# Fitting a minibinder to a bacterial plasmid stabilization system protein

The target, a bacterial plasmid stabilization system protein: MKYSFHPEAEIEFIEAIEYYEERESGLGYDFAIEVYSAIERMIAFPKAWPIIEEDIRRSLVRRFPYGILYSAEKEGVCIVAVMHLHREPKYWKHRI

The starting design, an 87-residue minibinder: MTAKEATKKIEEFIEKLEDGEVTLKEFAKFIKKIIIEFKDGADDDDDDDDDDDEVNKEVEKALREIIQNIANQFFPVLYRLKERRQQ

In silico complex, binder last:
Amino acid sequence: MKYSFHPEAEIEFIEAIEYYEERESGLGYDFAIEVYSAIERMIAFPKAWPIIEEDIRRSLVRRFPYGILYSAEKEGVCIVAVMHLHREPKYWKHRI
Amino acid sequence: MTAKEATKKIEEFIEKLEDGEVTLKEFAKFIKKIIIEFKDGADDDDDDDDDDDEVNKEVEKALREIIQNIANQFFPVLYRLKERRQQ
């Protein structure tokens, strides 16, 4: 089972890690681990979350105000965004 | 910098992160710098004169390969580090 990141989603992930680690030492680790845990759940159950737009689904990151937007493909998931939930709802659509 | 050189540097930094030689903050800054420089390095100097879609496609392909390498190596290390923190 595979997963991949859109480059802009990877940048969003890394920037969030940096942001939280600047807030409190260790918090960036906590964030990264919660994102990773969410991705593991998506890989195990790729269609568990409802489609929010076209073929894109959203799973929430625990503890943090982020959602992971992804598409479920036959051999894995593609991470389209690591989205702060207060951002404009469709800012990511150019990525698909 | 080439995609091969970027990948090697990233692998070295991931090892340093696991060994405790760099912090997560330093690692995040380094990874972001590599991604941005690789993306921008394909546009030598100016950003306006060369809106060639073919160049952008090759840069995006290289970026996707670099990002996949990060994903394959980074998450297992994070998991091991989490386990160490909880012992």

Let's begin with the site. Two target helices offered nonpolar and aromatic side chains, including I14, I17, Y29, I33 and Y36, among acidic ones such as E18, E22, D30 and E40. Beside them ran the stretch from Y3 to P7. The binder met this surface with its second and third helices.

Every structure and effect here was predicted, and nothing was measured. A script chose the edits, building each mutant on the best design so far, the incumbent.

## Along the target's helices

The first mutant combined K32→F, A71→M and K82→M. On the target, K32 had touched E15 and formed a salt bridge with E18, A71 had met Y3 through packing and a backbone hydrogen bond, and K82 had rested on I33. The set was predicted to be very harmful. No reliable complex emerged; losing the salt bridge may have contributed.

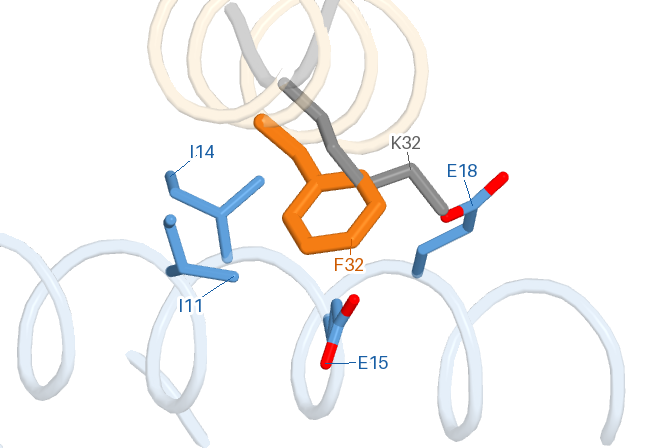
K32→F, overlaid on the earlier pose near target E15 and E18, with the old side chain gray, the new one orange and target residues blue. Each close-up shows one of several predicted models, with close polar atoms joined by dashes; the text follows the consensus of the predictions, so the two can differ.

Next came F74→V, K82→L and R85→N, replacing residues that had touched target I17, touched I33 and paired with D30, respectively. These too were predicted to do great harm, leaving the binder's placement uncertain. Perhaps valine left a gap where the ring had been, and neutral asparagine could not replace an ion pair.

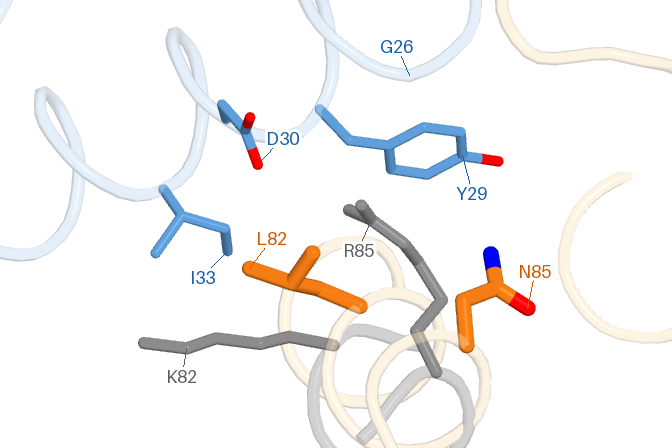
K82→L and R85→N near target Y29, D30 and I33.

The third mutant carried L63→Y, F75→Q and L78→V. L63 had lain against target P7, F75 against target Y3 and Y36, and L78 against target Y29 and A32. The trio was predicted to be helpful, and this mutant became the incumbent. Y63 stayed on P7, Q75 kept both tyrosine contacts while adding a hydrogen bond to Y3, and V78 settled against target A32, I33 and Y36. An amide plausibly suited the partly polar tyrosine surface, though the credit belonged to all three edits together.

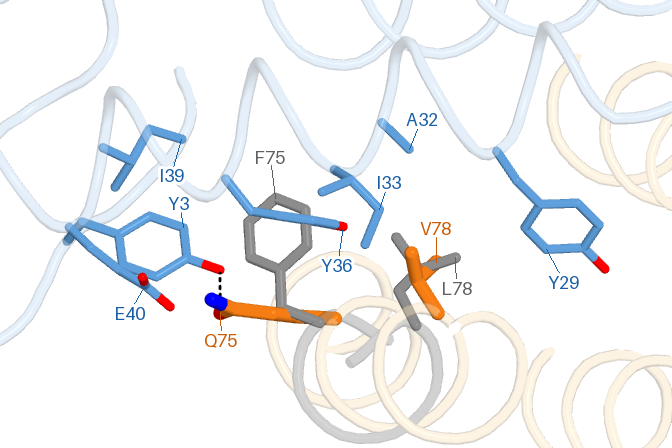
F75→Q and L78→V among target Y3, Y29, A32, I33 and Y36.

## Around target I17 and Y29

On that new background came L17→R and L24→M. Binder L17 had only grazed target Y29, whereas L24 had nestled among target I17, E21, G28 and Y29. The pair was predicted to be very harmful. With no dependable pose to inspect, we can only suspect that the added charge or the more flexible methionine disturbed the packing.

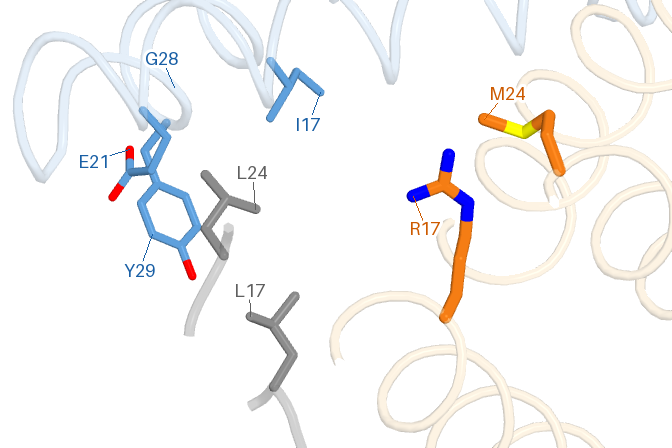
L24→M and L17→R, overlaid on the earlier pose near target I17, E21, G28 and Y29.

What about L17→Y with F74→L? Binder L17 had brushed target Y29, and the F74 ring had lain across target F13, I17 and Y36. Severe harm was predicted, and the binder found no convincing placement. Leucine is still nonpolar, so the ring's size and shape may have mattered, although the new tyrosine could also have interfered.

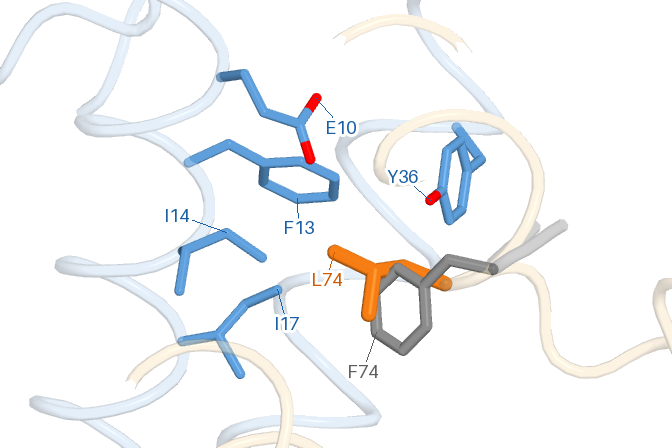
F74→L, overlaid on the earlier pose near target F13, I17 and Y36.

The sixth mutant paired I35→V, at a contact with target I11, and F74→Y, at the contact with target F13, I17 and Y36. It came out as very harmful in the prediction, without a trustworthy pose. Burying a hydroxyl with no partner is costly, which offers one explanation; shortening I35 offers another.

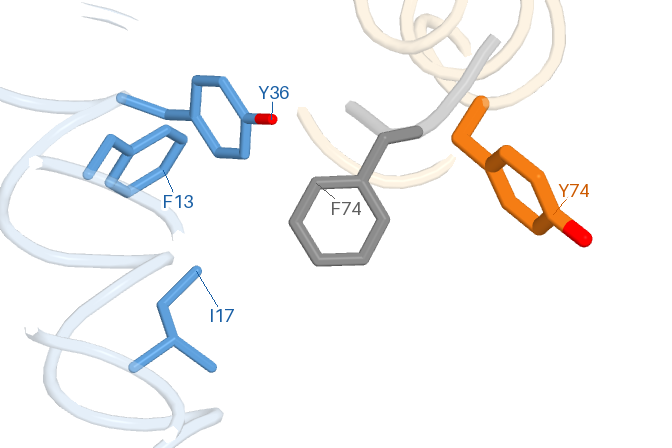
F74→Y, overlaid on the earlier pose beside target F13, I17 and Y36.

F74→Y appeared at that same patch with Y79→L and R85→T. Y79 had touched target I33, Y36 and E40, hydrogen bonding to the last, and R85 had paired with target D30. The predicted effect was strongly harmful, and no clear arrangement emerged. Removing two polar links probably added to any cost at position 74.

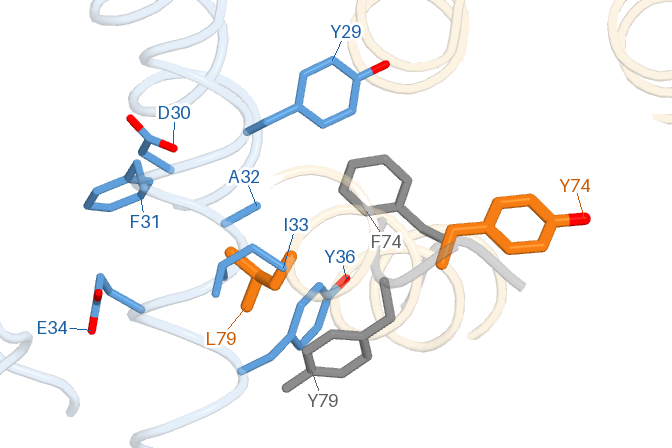
F74→Y and Y79→L, overlaid on the earlier pose near target Y29, I33 and Y36.

Then came L24→N, Y63→V and F74→V. L24 had occupied its niche by target I17 and Y29, Y63 had covered target P7, and F74 had spanned target F13, I17 and Y36. Together they were predicted to be very harmful. The pose was unresolved, plausibly because three contacts lost nonpolar surface at once.

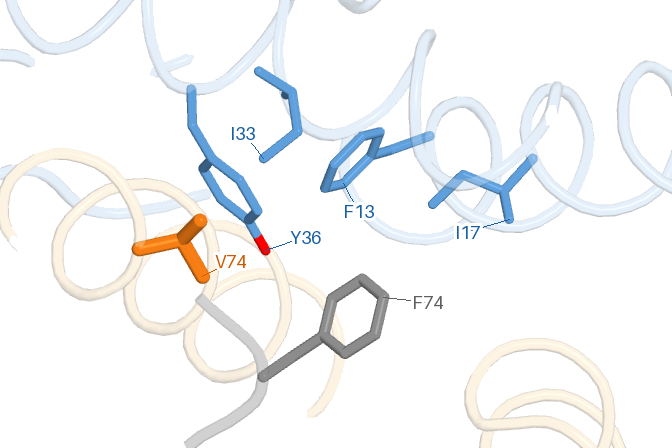
F74→V, overlaid on the earlier pose near target F13, I17, I33 and Y36.

The ninth mutant enlarged two side chains through L24→F and A71→R. The leucine had met target I17, E21, G28 and Y29, and the alanine target F5. The predicted harm was large. F24 kept the same neighbors and R71 hydrogen bonded to the backbone of target Y3, but binder Q68 lost its own bond there. Arginine may have crowded a close approach to the strand.

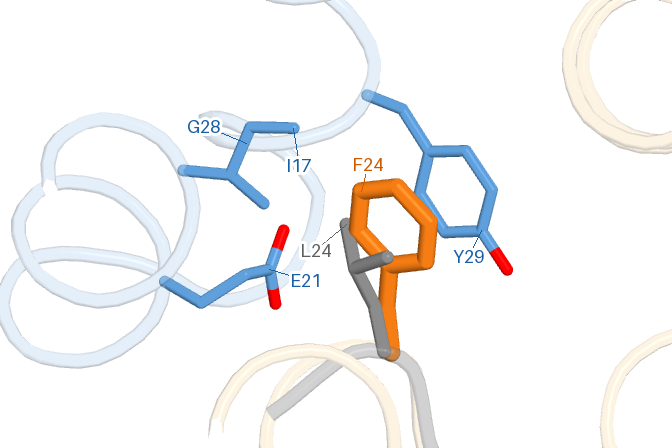
L24→F among target I17, E21, G28 and Y29.

L24→F, in the same niche, was next joined by V78→Y, where valine had touched target A32, I33 and Y36. This pairing was also predicted to be very harmful, and it gave no credible complex. Two added rings may have been more than the space between the helices could hold.

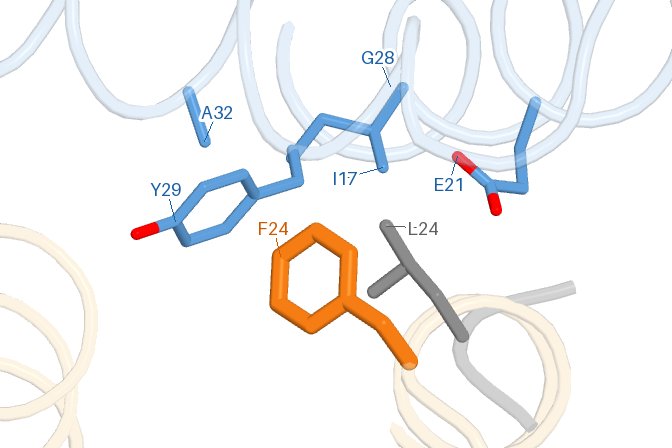
L24→F beside target I17, E21, G28, Y29 and A32.

## From target Y3 to Y29

The eleventh mutant brought Q75→E and L81→M. Q75 had hydrogen bonded to target Y3 and touched Y36, while L81 had leaned on target Y29. The edits were predicted to be harmless but no real gain, so the incumbent stayed. E75 preserved the hydrogen bond despite sitting near the like charge of target E40, and M81 still met Y29. Having an acceptor at 75 seemed to matter more than its charge.

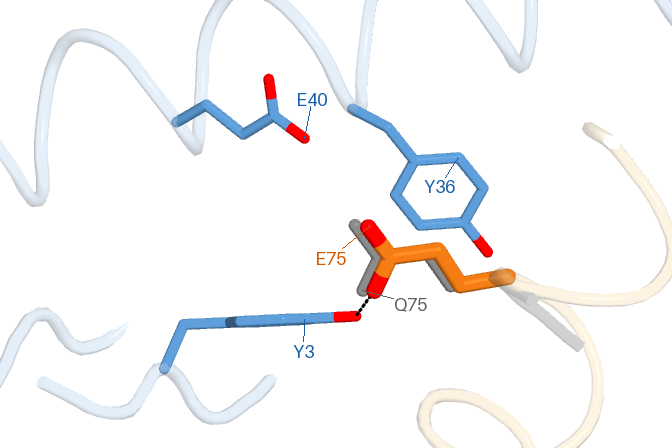
Q75→E near target Y3, Y36 and E40.

With L24→Q and I35→T, polar groups replaced the leucine beside target I17 and Y29 and the isoleucine on target I11. The prediction was one of great harm, with no settled pose. Those largely nonpolar patches probably offered little to repay stripping water from an amide and a hydroxyl.

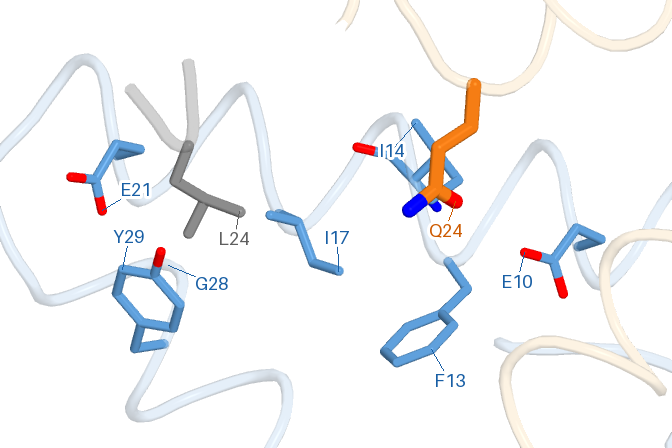
L24→Q, overlaid on the earlier pose near target I17, E21, G28 and Y29.

## Target P7 and the acidic residues

Now consider R64→W and K82→E. The arginine had rested on target P7, and the lysine on target I33. Predicted to be helpful, both edits passed into a new incumbent. W64 covered target H6 as well as P7, and binder Q68 moved its hydrogen bond from the backbone of target Y3 to that of F5. E82 still touched I33, though close to the negative charge of target D30. The broad indole may have driven the gain, but it was never tested alone.

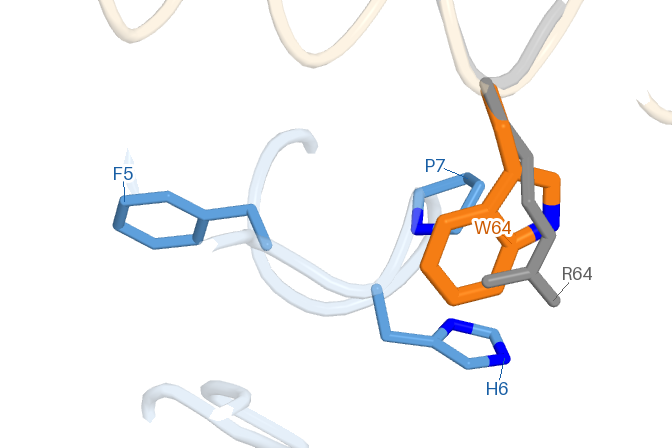
R64→W beside target F5, H6 and P7.

The fourteenth mutant combined L24→F, in the niche by target I17 and Y29, with Y79→E. Y79 had lain on target I33 and Y36 and hydrogen bonded to E40. This was predicted to be harmful. F24 retained the leucine's partners, while E79 made no lasting contact, perhaps repelled by E40. Every mutant containing F24 had fared poorly, so that edit could have shared the blame.

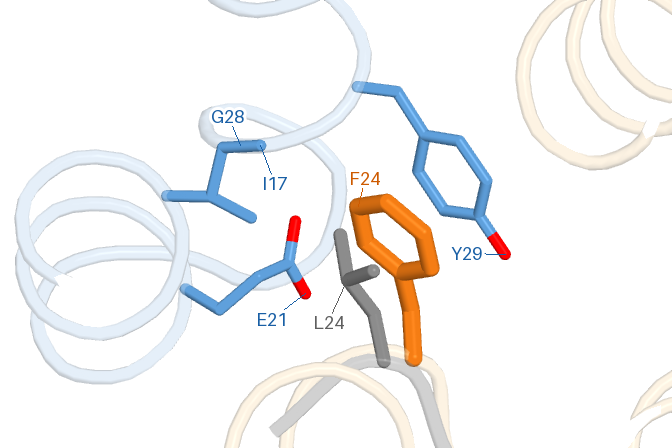
L24→F with target I17, E21, G28 and Y29.

Next were the binder edits E18→D, V22→I and E82→L. The first two positions had made no consistent target contact, and E82 had touched target I33 near D30. The set was predicted to be harmless, changing little, and was not kept. D18 and I22 stayed off the interface, and L82 still met I33. Relieving the like-charge encounter apparently bought little.

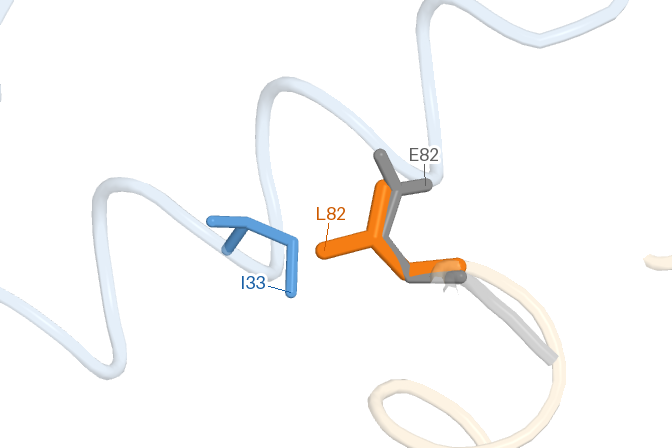
E82→L beside target I33.

Another mutant joined K25→E, F74→Y and Y79→W. K25 had touched target E22, F74 target F13 and I17, and Y79 target I33, Y36 and E40. The combination was predicted to be very harmful and could not be placed reliably. An acid facing E22, a hydroxyl at 74 and a bulkier ring at 79 were all possible causes.

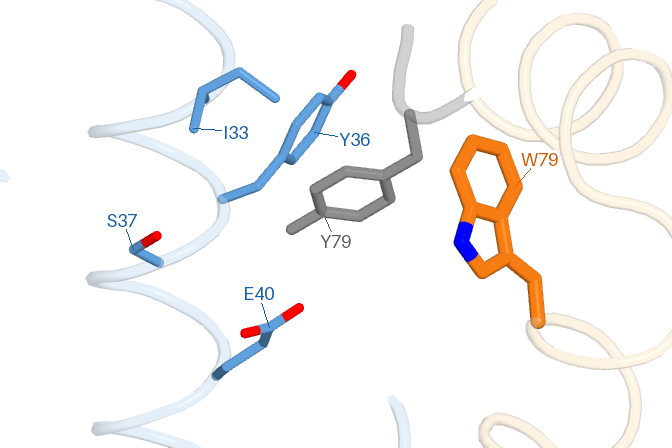
Y79→W, overlaid on the earlier pose near target I33, Y36, S37 and E40.

K25→L and I67→V altered the lysine on target E22 and the isoleucine on target P7 and E10. The pair was predicted to be harmful. Yet L25 reached target E18, E21 and E22, and V67 added target F5, so the contacts alone did not explain the result. Losing a positive charge among glutamates may have been the cost.

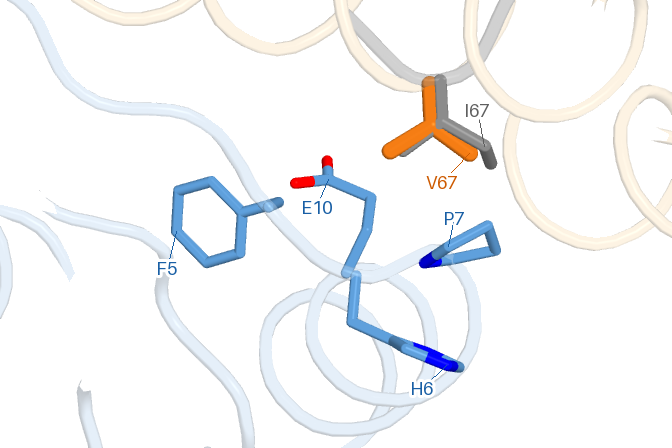
I67→V near target F5, H6, P7 and E10.

## The whole interface

The best design was the thirteenth mutant, carrying L63→Y, F75→Q and L78→V along with R64→W and K82→E. Together, these edits were predicted to be very helpful relative to the start.

Its sequence: MTAKEATKKIEEFIEKLEDGEVTLKEFAKFIKKIIIEFKDGADDDDDDDDDDDEVNKEVEKAYWEIIQNIANQFQPVVYRLEERRQQ

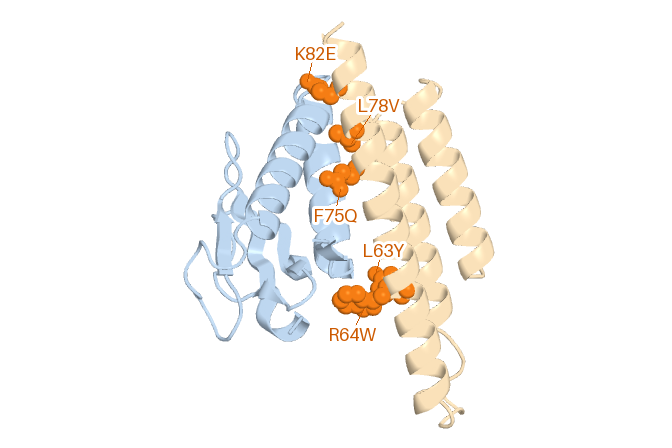
The final complex, with the target pale blue, the binder pale orange and side chains that differ from the start as orange spheres.

So what did this target want? The predictions favored nonpolar packing on its helices: leucine at binder position 24 against target I17 and Y29, phenylalanine at 74 against target F13 and I17, isoleucine at 35 on target I11, and a compact valine at 78. Along target F5 to P7, they favored a small alanine at 71, isoleucine at 67, and aromatic rings at 63 and 64.

Around that packing, they favored well-placed polar groups: an acceptor at 75 for target Y3, glutamine at 68 for the strand's backbone, tyrosine at 79 for target E40, and lysines at 25 and 32 facing target glutamates. Position 81 appeared to tolerate methionine, and 82 leucine.

Because edits always came in groups, these preferences remain inferences. With that caution, the predictions argued against replacing binder L24, F74 or Y79, enlarging positions 71 or 78, or removing the lysines that faced target E18 and E22.